# Shaping a minibinder against a hydrogen peroxide-inducible genes activator

We start from a 79-residue minibinder that rests its third and fourth helices against its target, a probable hydrogen peroxide-inducible genes activator from Actinomycetes. All structures and binding effects here are computed predictions, not laboratory measurements.

Target sequence: MAKSFTLVQLRYFTVVARLENMRAAAYELNVTQSTLSAAIGQLEREVGVQLFHRRSNRGLRLTPAGRRLLVGARSVLEDADLLYHSVRAEREELAGDLVAGIFSPLAPFLAPRILTEFERRHPQVKLSFLEVDQERLIRALAEGTCETALMYDLGLGTEYAYEVLQRVPPHLLVAEDHPRAATPDQPVHLRDFEAEPFILLDLKHSREYYLDIFKRLQIRPRIRHLVSGYETVRSYVSMGHGYSLLNWRLSRDVTYAGGRVVSLELADDLPPTELVLVRLRGGRATRKSLAFQEICIELLADY

Starting design: MTAKEELYEQFKDRYDEEVTEEDLEKMKEIIKKHLPDYSDELINWAIDFFKDSNDDGIVTVRQMVENLIHFFDMDPERR

Predicted starting complex, target first:
């Protein structure tokens, strides 16, 4: 038998999950905190489990049951809205909010293009991006602050579903005046750079990914600099401070520091690295999320 | 005293011996003291990497010290 919860309770729940803050959610929903808290409590009683944990310094976090409900609630609310407009003989356009995560080094190259096409096709949806590192994207998916995330597959757990968008193998980046830059079409072995200083992209999960390439190949890296920005890495390399490894390729070789870089193919046998679109497993994707996926597939087919 | 100098001084009489877990903890402490910008995670990764790098599983104190000097770029004369 279906439990007696309401669409209002589901809507309140999804907003609290997205904002991770009862006060902020009450403000957005134009209700009191007490009204919102009572609705969440009623929903928890109807489903018979807690949907949120409480933590003193981190705001509200979803329980495993809360994550399961969130996936379903998004789709149910979208369908209810479409039914409402159908009965009123109004245009059925996708509407509401979509928060998509994106791995921050990808955002400058992909997010504006995705946003432009999404707004053209779905002007009633407010698409926004959460631009963070790989670890924070996983947390954002689990906590409900984003519905889907564009990121690299660096070891996703079974609670996530994903669509592979593109293979993005690592390449070796050198300054334009490096001897190997003179033959940019000739692949290189990473071992040939063992004595040269390495500029490490020091973001959670990405750091381990690049270091594990050295481990797989039994090559000793010589770490010169730890940097947290994709373009910062490119700029250090362009100015002669060392070489690096990156996955995403730019057509532009000029860096923000003004020097130039050259991307070299690796001859080493490395496992594939994939750019993926990720969501929590356990329910039907919303039409907004599928529209986002369609645009990502189309844009990345042109790269 | 530099990180390189302290590693050599602390272990100078034991270079040809097999590295122990106690040795590794001392090496970590020396690296953290001199290179505070390096995270515990990165230091641990390096030690685990070089500890496991030999096929026969035997790593001498000399090998570990020399590998750590290389990884953390402690020898500026090689520039």
């Amino acid at each position: 038998m279906a439990k007696s919860f309401t669409l209002v309770q589901l809507r309140y729940f999804t907003v609290v999950a997205r904002l991770e803050n009862m006060r902020a959610a009450a403000y957005e929903l134009n209700v009191t905190q007490s009204t919102l808290s009572a609705a969440i409590g009623q929903l928890e009683r109807e489903v018979g489990v807690q949907l949120f944990h409480r933590r003193s310094n981190r705001g509200l976090r979803l329980t495993p049951a809360g994550r399961r409900l969130l996936v379903g609630a998004r789709s149910v609310l979208e369908d209810a809205d479409l039914l409402y407009h159908s009965v009123r003989a109004e245009r059925e356009e996708l509407a509401g909010d979509l928060v998509a995560g994106i791995f921050s080094p990808l955002a400058p190259f992909l997010a504006p293009r995705i946003l432009t096409e999404f707004e053209r096709r779905h002007p009633q949806v407010k698409l926004s991006f959460l631009e963070v590192d790989q670890e924070r994207l996983i947390r954002a998916l689990a906590e409900g602050t984003c519905e889907t995330a564009l990121m690299y597959d660096l070891g996703l757990g079974t609670e996530y579903a994903y669509e592979v968008l593109q293979r993005v193998p690592p390449h070796l980046l050198v300054a334009e005046d490096h001897p190997r830059a003179a033959t940019p079409d000739q692949p290189v072995h990473l071992r040939d750079f063992e004595a040269e200083p390495f500029i490490l992209l020091d973001l959670k999960h990405s750091r381990e990914y690049y270091l594990d390439i050295f481990k797989r190949l039994q090559i000793r890296p010589r770490i010169r600099h730890l940097v947290s920005g994709y373009e910062t890495v490119r700029s250090y390399v362009s100015m002669g401070h060392g070489y690096s490894l990156l996955n995403w390729r730019l057509s532009r070789d000029v860096t923000y520091a003004g020097g130039r870089v050259v991307s070299l193919e690796l001859a080493d046998d490395l496992p594939p690295t994939e750019l993926v679109l990720v969501r929590l497993r356990g329910g039907r994707a919303t039409r907004k999320s599928l529209a986002f996926q369609e645009i990502c597939i189309e844009l990345l087919a042109d790269y | 005293m530099t990180a390189k100098e302290e590693l050599y001084e602390q272990f100078k009489d034991r270079y040809d011996e097999e590295v122990t877990e106690e040795d590794l903890e001392k090496m970590k402490e020396i690296i953290k003291k001199h290179l505070p910008d390096y995270s515990d995670e990165l230091i641990n990764w390096a030690i685990d990497f070089f500890k496991d790098s030999n096929d026969d599983g035997i790593v001498t104190v000399r090998q570990m010290v020399e590998n750590l000097i290389h990884f953390f770029d402690m020898d500026p004369e090689r520039r």

The binder's Y38 and L42 lean on target L226, while its W45 and F49 cover the target helix bearing L211 and K215. Binder F71 makes a backbone hydrogen bond with target I223, and binder F50, N67, H70 and D73 face the target's arginines R220, R222 and R224. Each mutant is built on, and compared with, the best design so far, which we call the template.

## 1. L42F

L42F is predicted to destabilize the complex, so we keep the template. In helix 3, the leucine rests against target L226. A rigid ring may fit that spot less well, but the mutant cannot be placed reliably on the target.

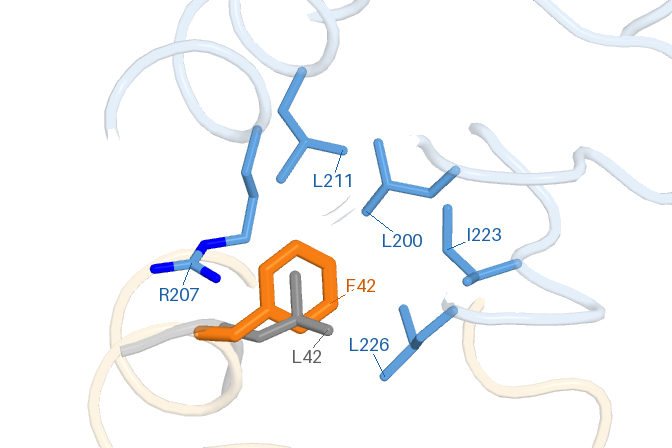
L42F, overlaid on the template's pose near target L211, I223 and L226, with the old side chain gray, the new one orange and target residues blue. Dashes in these pictures mark polar contacts in a single prediction; only those that persist from model to model count as bonds in the text.

## 2. F71L

With F71L, the prediction is a less stable complex. The helix 4 phenylalanine lies against target P221 and I223. Leucine is also hydrophobic, yet it yields no dependable arrangement, suggesting that hydrophobicity alone is insufficient here.

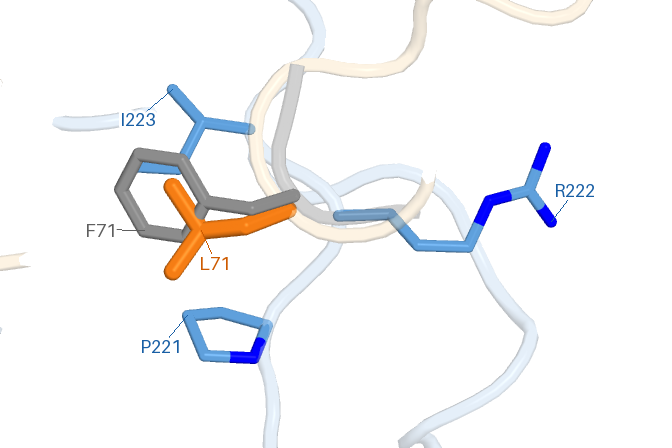
F71L beside target P221, R222 and I223.

## 3. F49M

The replacement F49M is expected to destabilize the complex. The original ring, on helix 3, presses against target K215. Flexible methionine may offer the lysine's carbon chain a poorer surface, though its own contacts remain uncertain.

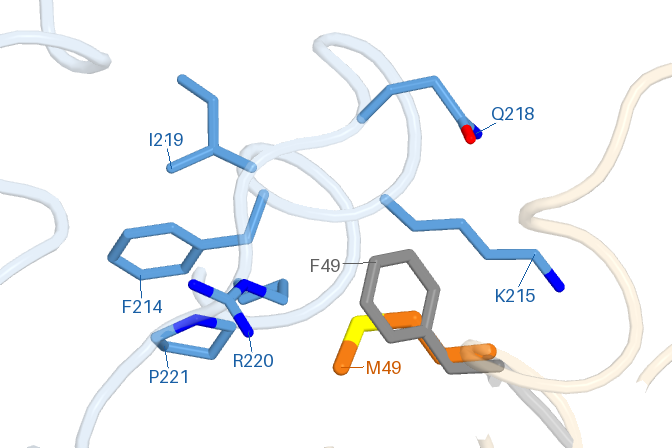
F49M, overlaid on the template's pose near target K215, Q218 and I219.

## 4. D73L

D73L lowers the predicted stability of the complex. This loop aspartate forms salt bridges with target R222 and R224. Leucine has no charge to pair with them, which may be why the binder finds no convincing position.

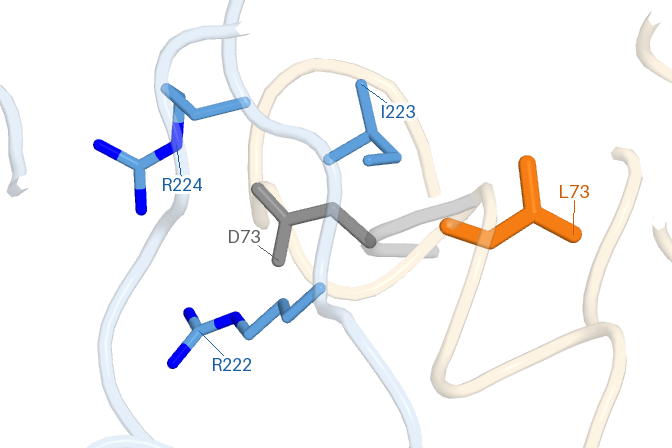
D73L, overlaid on the template's pose near target R222 and R224.

## 5. F71Y

For F71Y, the model predicts destabilization. Tyrosine keeps the ring that meets target P221 and I223 and adds a hydroxyl. The extra length may be hard to accommodate, but the placement is too uncertain to tell.

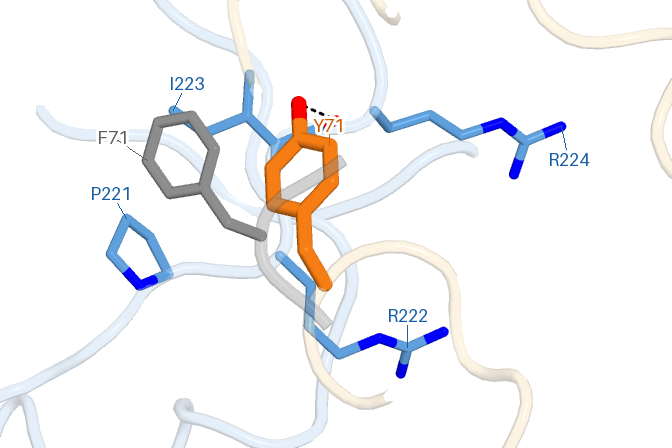
F71Y with target P221, R222, I223 and R224.

## 6. H70W

The complex is predicted to lose stability with H70W. From helix 4, histidine hydrogen-bonds to the target backbone at E194 and R220 and nestles against R220 and R222. Tryptophan, which leaves the pose unresolved, probably cannot reproduce that geometry.

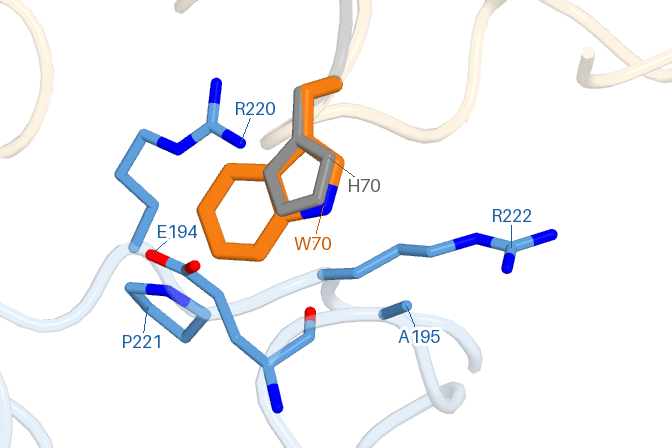
H70W, overlaid on the template's pose near target E194, R220 and R222.

## 7. F71E

F71E is computed to destabilize the complex. Although target R222 is nearby, the original ring touches nonpolar P221 and I223. A carboxylate may be costly to bury there, and no trustworthy pose emerges.

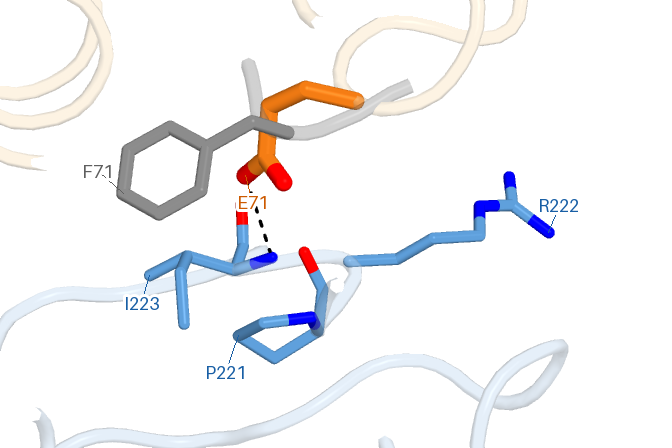
F71E next to target P221, R222 and I223.

## 8. D73E

Predicted stability falls with D73E. Glutamate retains the charge that pairs with target R222 and R224, yet the binder's position becomes uncertain. Those salt bridges may depend on aspartate's shorter reach.

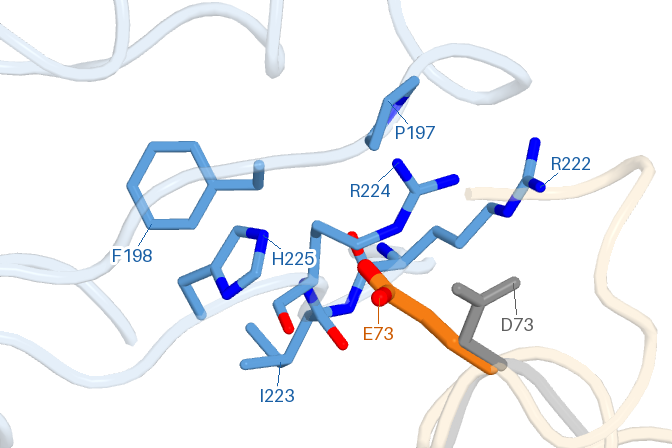
D73E, overlaid on the template's pose near target R222, R224 and H225.

## 9. F49W

F49W leaves predicted stability about unchanged, and the template stays. The binder adopts a different pose, however. Where phenylalanine touches target K215, tryptophan meets target M22, I40, G41, F52 and R54 and hydrogen-bonds to the backbone of S37. We therefore learn little about how it fits the original site.

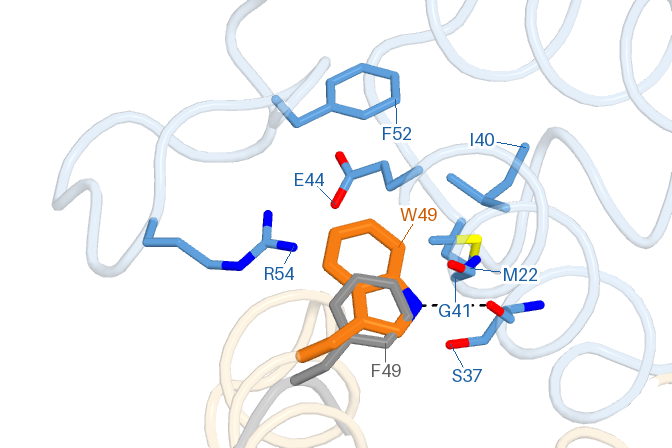
F49W, with the template overlaid on the new pose near target M22, S37, I40, F52 and R54.

## 10. F50Q

A less stable complex is predicted for F50Q. The helix 3 ring lies against target R220, and aromatic faces generally suit arginine's flat, charged end. Losing that pairing may explain why the mutant has no reliable placement.

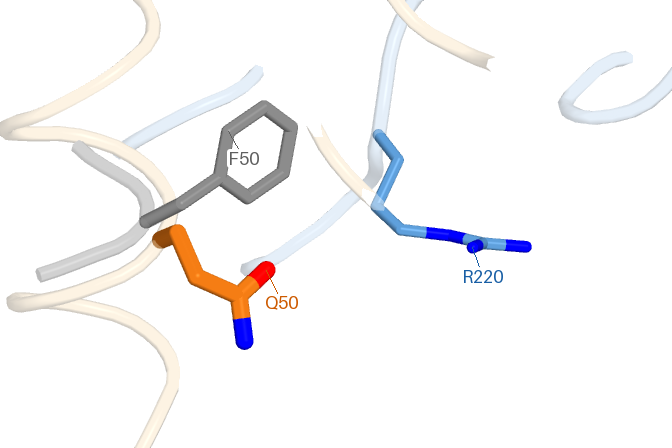
F50Q, overlaid on the template's pose near target R220.

## 11. L42H

L42H comes out as destabilizing in the prediction. A polar ring replaces the leucine beside target L226, and the pose is left in doubt. Together with L42F, this suggests a preference for an aliphatic side chain.

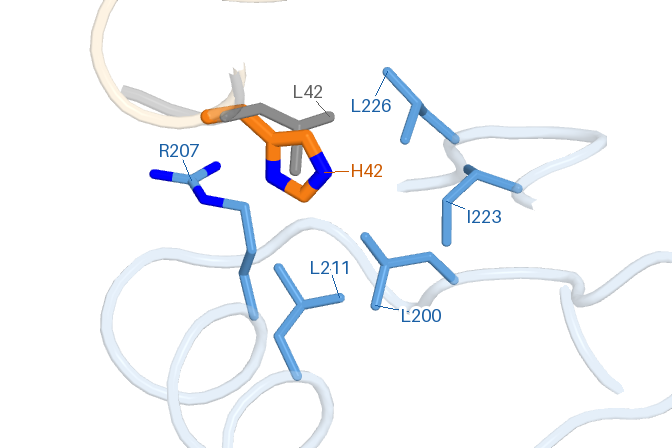
L42H, overlaid on the template's pose near target L211, I223 and L226.

## 12. D73F

The model expects D73F to destabilize the complex. A ring could stack on target R222 or R224, but it cannot form aspartate's salt bridges, and no credible alternative arrangement appears.

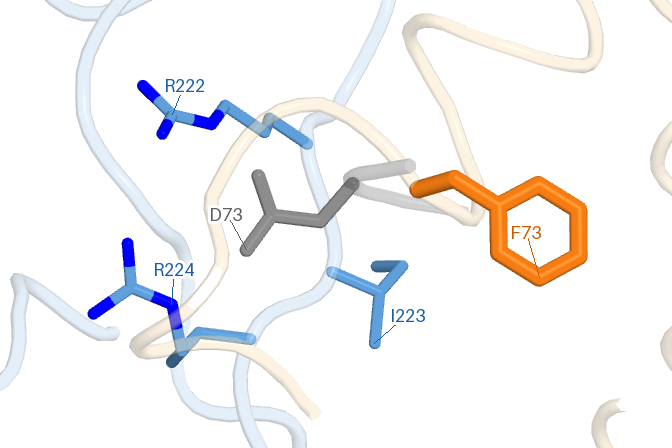
D73F, overlaid on the template's pose near target R222 and R224.

## 13. D37E

With D37E, the complex is predicted to be less stable. This loop aspartate only grazes target L226, and the mutant cannot be positioned with confidence. The contacts do not explain the result.

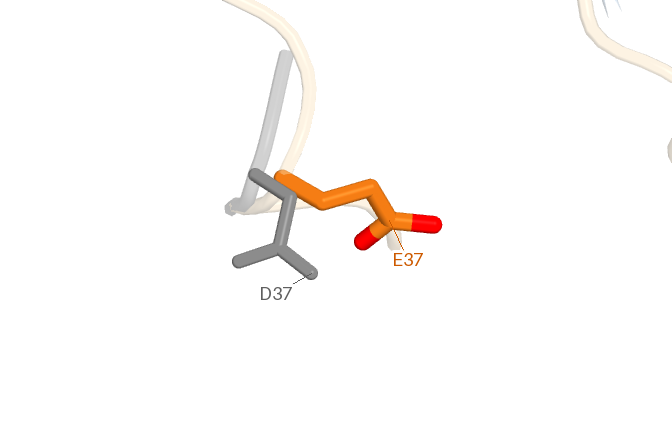
D37E, overlaid on the template's pose, with no target residue close enough to draw.

## 14. F71T

F71T is predicted to stabilize the complex, and this mutant becomes the template. Threonine keeps the backbone hydrogen bond with target I223 while giving up the ring's packing. Binder W45 moves onto target F214 and P221, losing its contact with K215 and its hydrogen bond to D212. Binder D52 also gains a salt bridge with target K215.

Threonine is smaller than phenylalanine, leucine, tyrosine or glutamate, so it may leave room for the binder to settle around target P221.

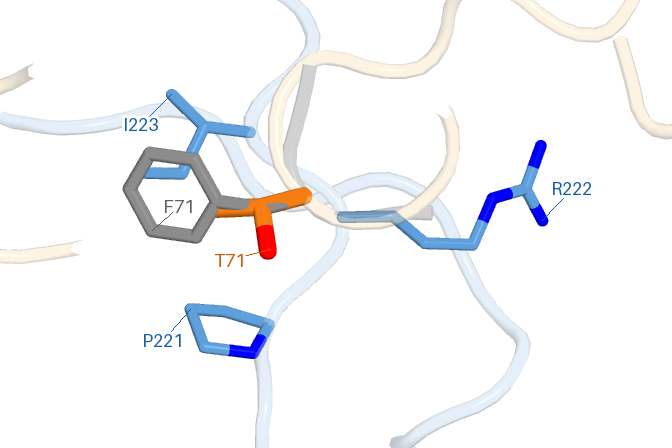
F71T beside target P221, R222 and I223.

## 15. D37Q

Adding D37Q raises predicted stability, so we carry D37Q+F71T forward. Glutamine, like aspartate, only brushes target L226. Elsewhere, binder L42 trades target L226 for I223, and binder H70 gains packing on target E194 and a hydrogen bond to its backbone. Binder W45 and F49 lose touch with target F214 and R220, respectively.

Given D37E, removing the charge may be what helps, although that mutant used a different template and no direct contact accounts for the effect.

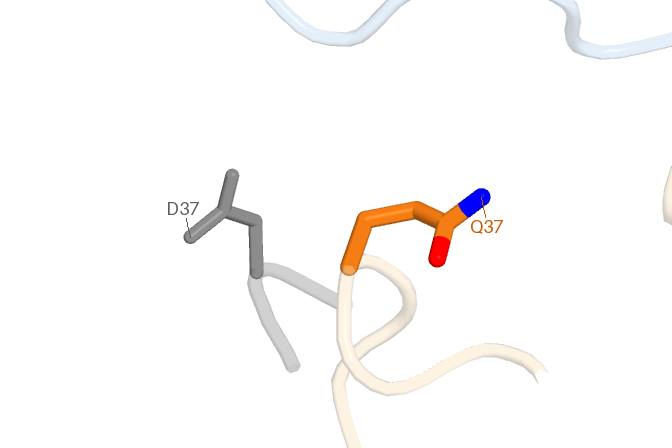
D37Q, with no target residue close enough to draw.

## 16. S53F

The prediction for S53F is a more stable complex, and the replacement joins the template. The helix 3 serine scarcely reaches target Q218, whereas phenylalanine lies against both Q218 and R220. The ring plausibly extends the interface over surface that serine leaves uncovered.

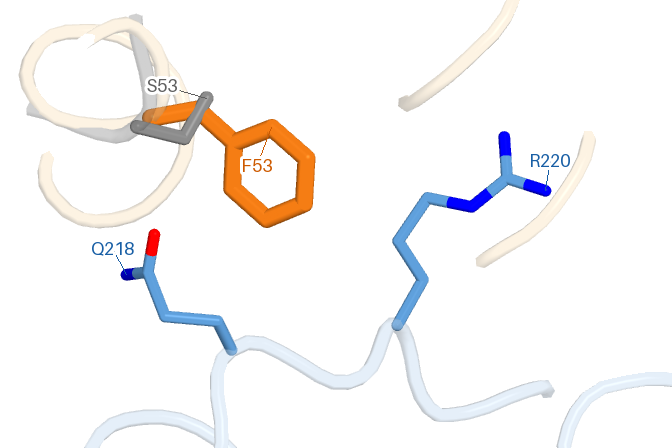
S53F with target Q218 and R220.

## 17. F49E

F49E is predicted to destabilize the complex severely, so phenylalanine stays. In this template, the ring spans target K215, Q218 and I219. Glutamate keeps only K215, with which it forms a salt bridge. Binder N67 also stops packing against target R220, and binder T71 loses a hydrogen bond to the backbone of target P221. The new charge pair apparently cannot repay those losses.

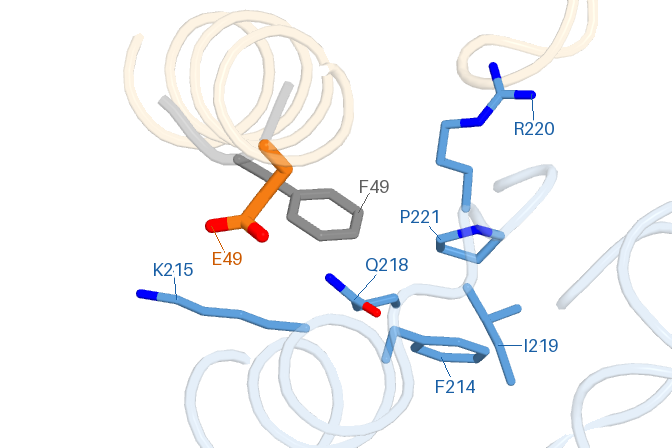
F49E among target K215, Q218, I219, R220 and P221.

## The final design and what the target wants

The best design is D37Q+S53F+F71T. Its interface is confidently modelled, and its complex is predicted to be far more stable than the starting one.

Final sequence: MTAKEELYEQFKDRYDEEVTEEDLEKMKEIIKKHLPQYSDELINWAIDFFKDFNDDGIVTVRQMVENLIHTFDMDPERR

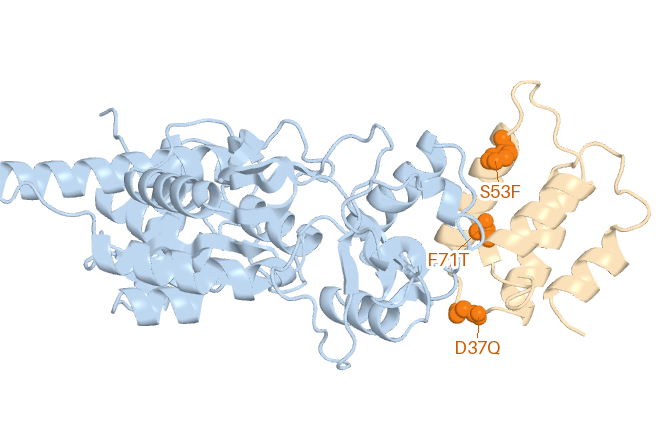
The whole final complex, with the target pale blue, the binder pale orange and the side chains of D37Q+S53F+F71T as orange spheres.

Along binder helix 3, the predictions favor broad nonpolar coverage: leucine at 42 against target L211, I223 and L226, and phenylalanines at 49, 50 and 53 across the target's stretch from K215 to R220. Binder Y38, W45 and N67 also carry the modelled interface, though no mutant tests them.

Around helix 4, they favor closely fitted polar groups: histidine at 70 and a small threonine at 71 to hydrogen-bond with the target backbone, and aspartate at 73 to pair with target R222 and R224. At the binder's peripheral position 37, neutral glutamine is preferred.

The predictions argue against rings at binder position 42, tryptophan at 70, larger side chains at 71, a longer or uncharged residue at 73, and giving up the rings at 49 or 50. Although this target surface is rich in positive charge, they favor an acid only where it fits, as aspartate does at 73, and disfavor glutamate at every position tried.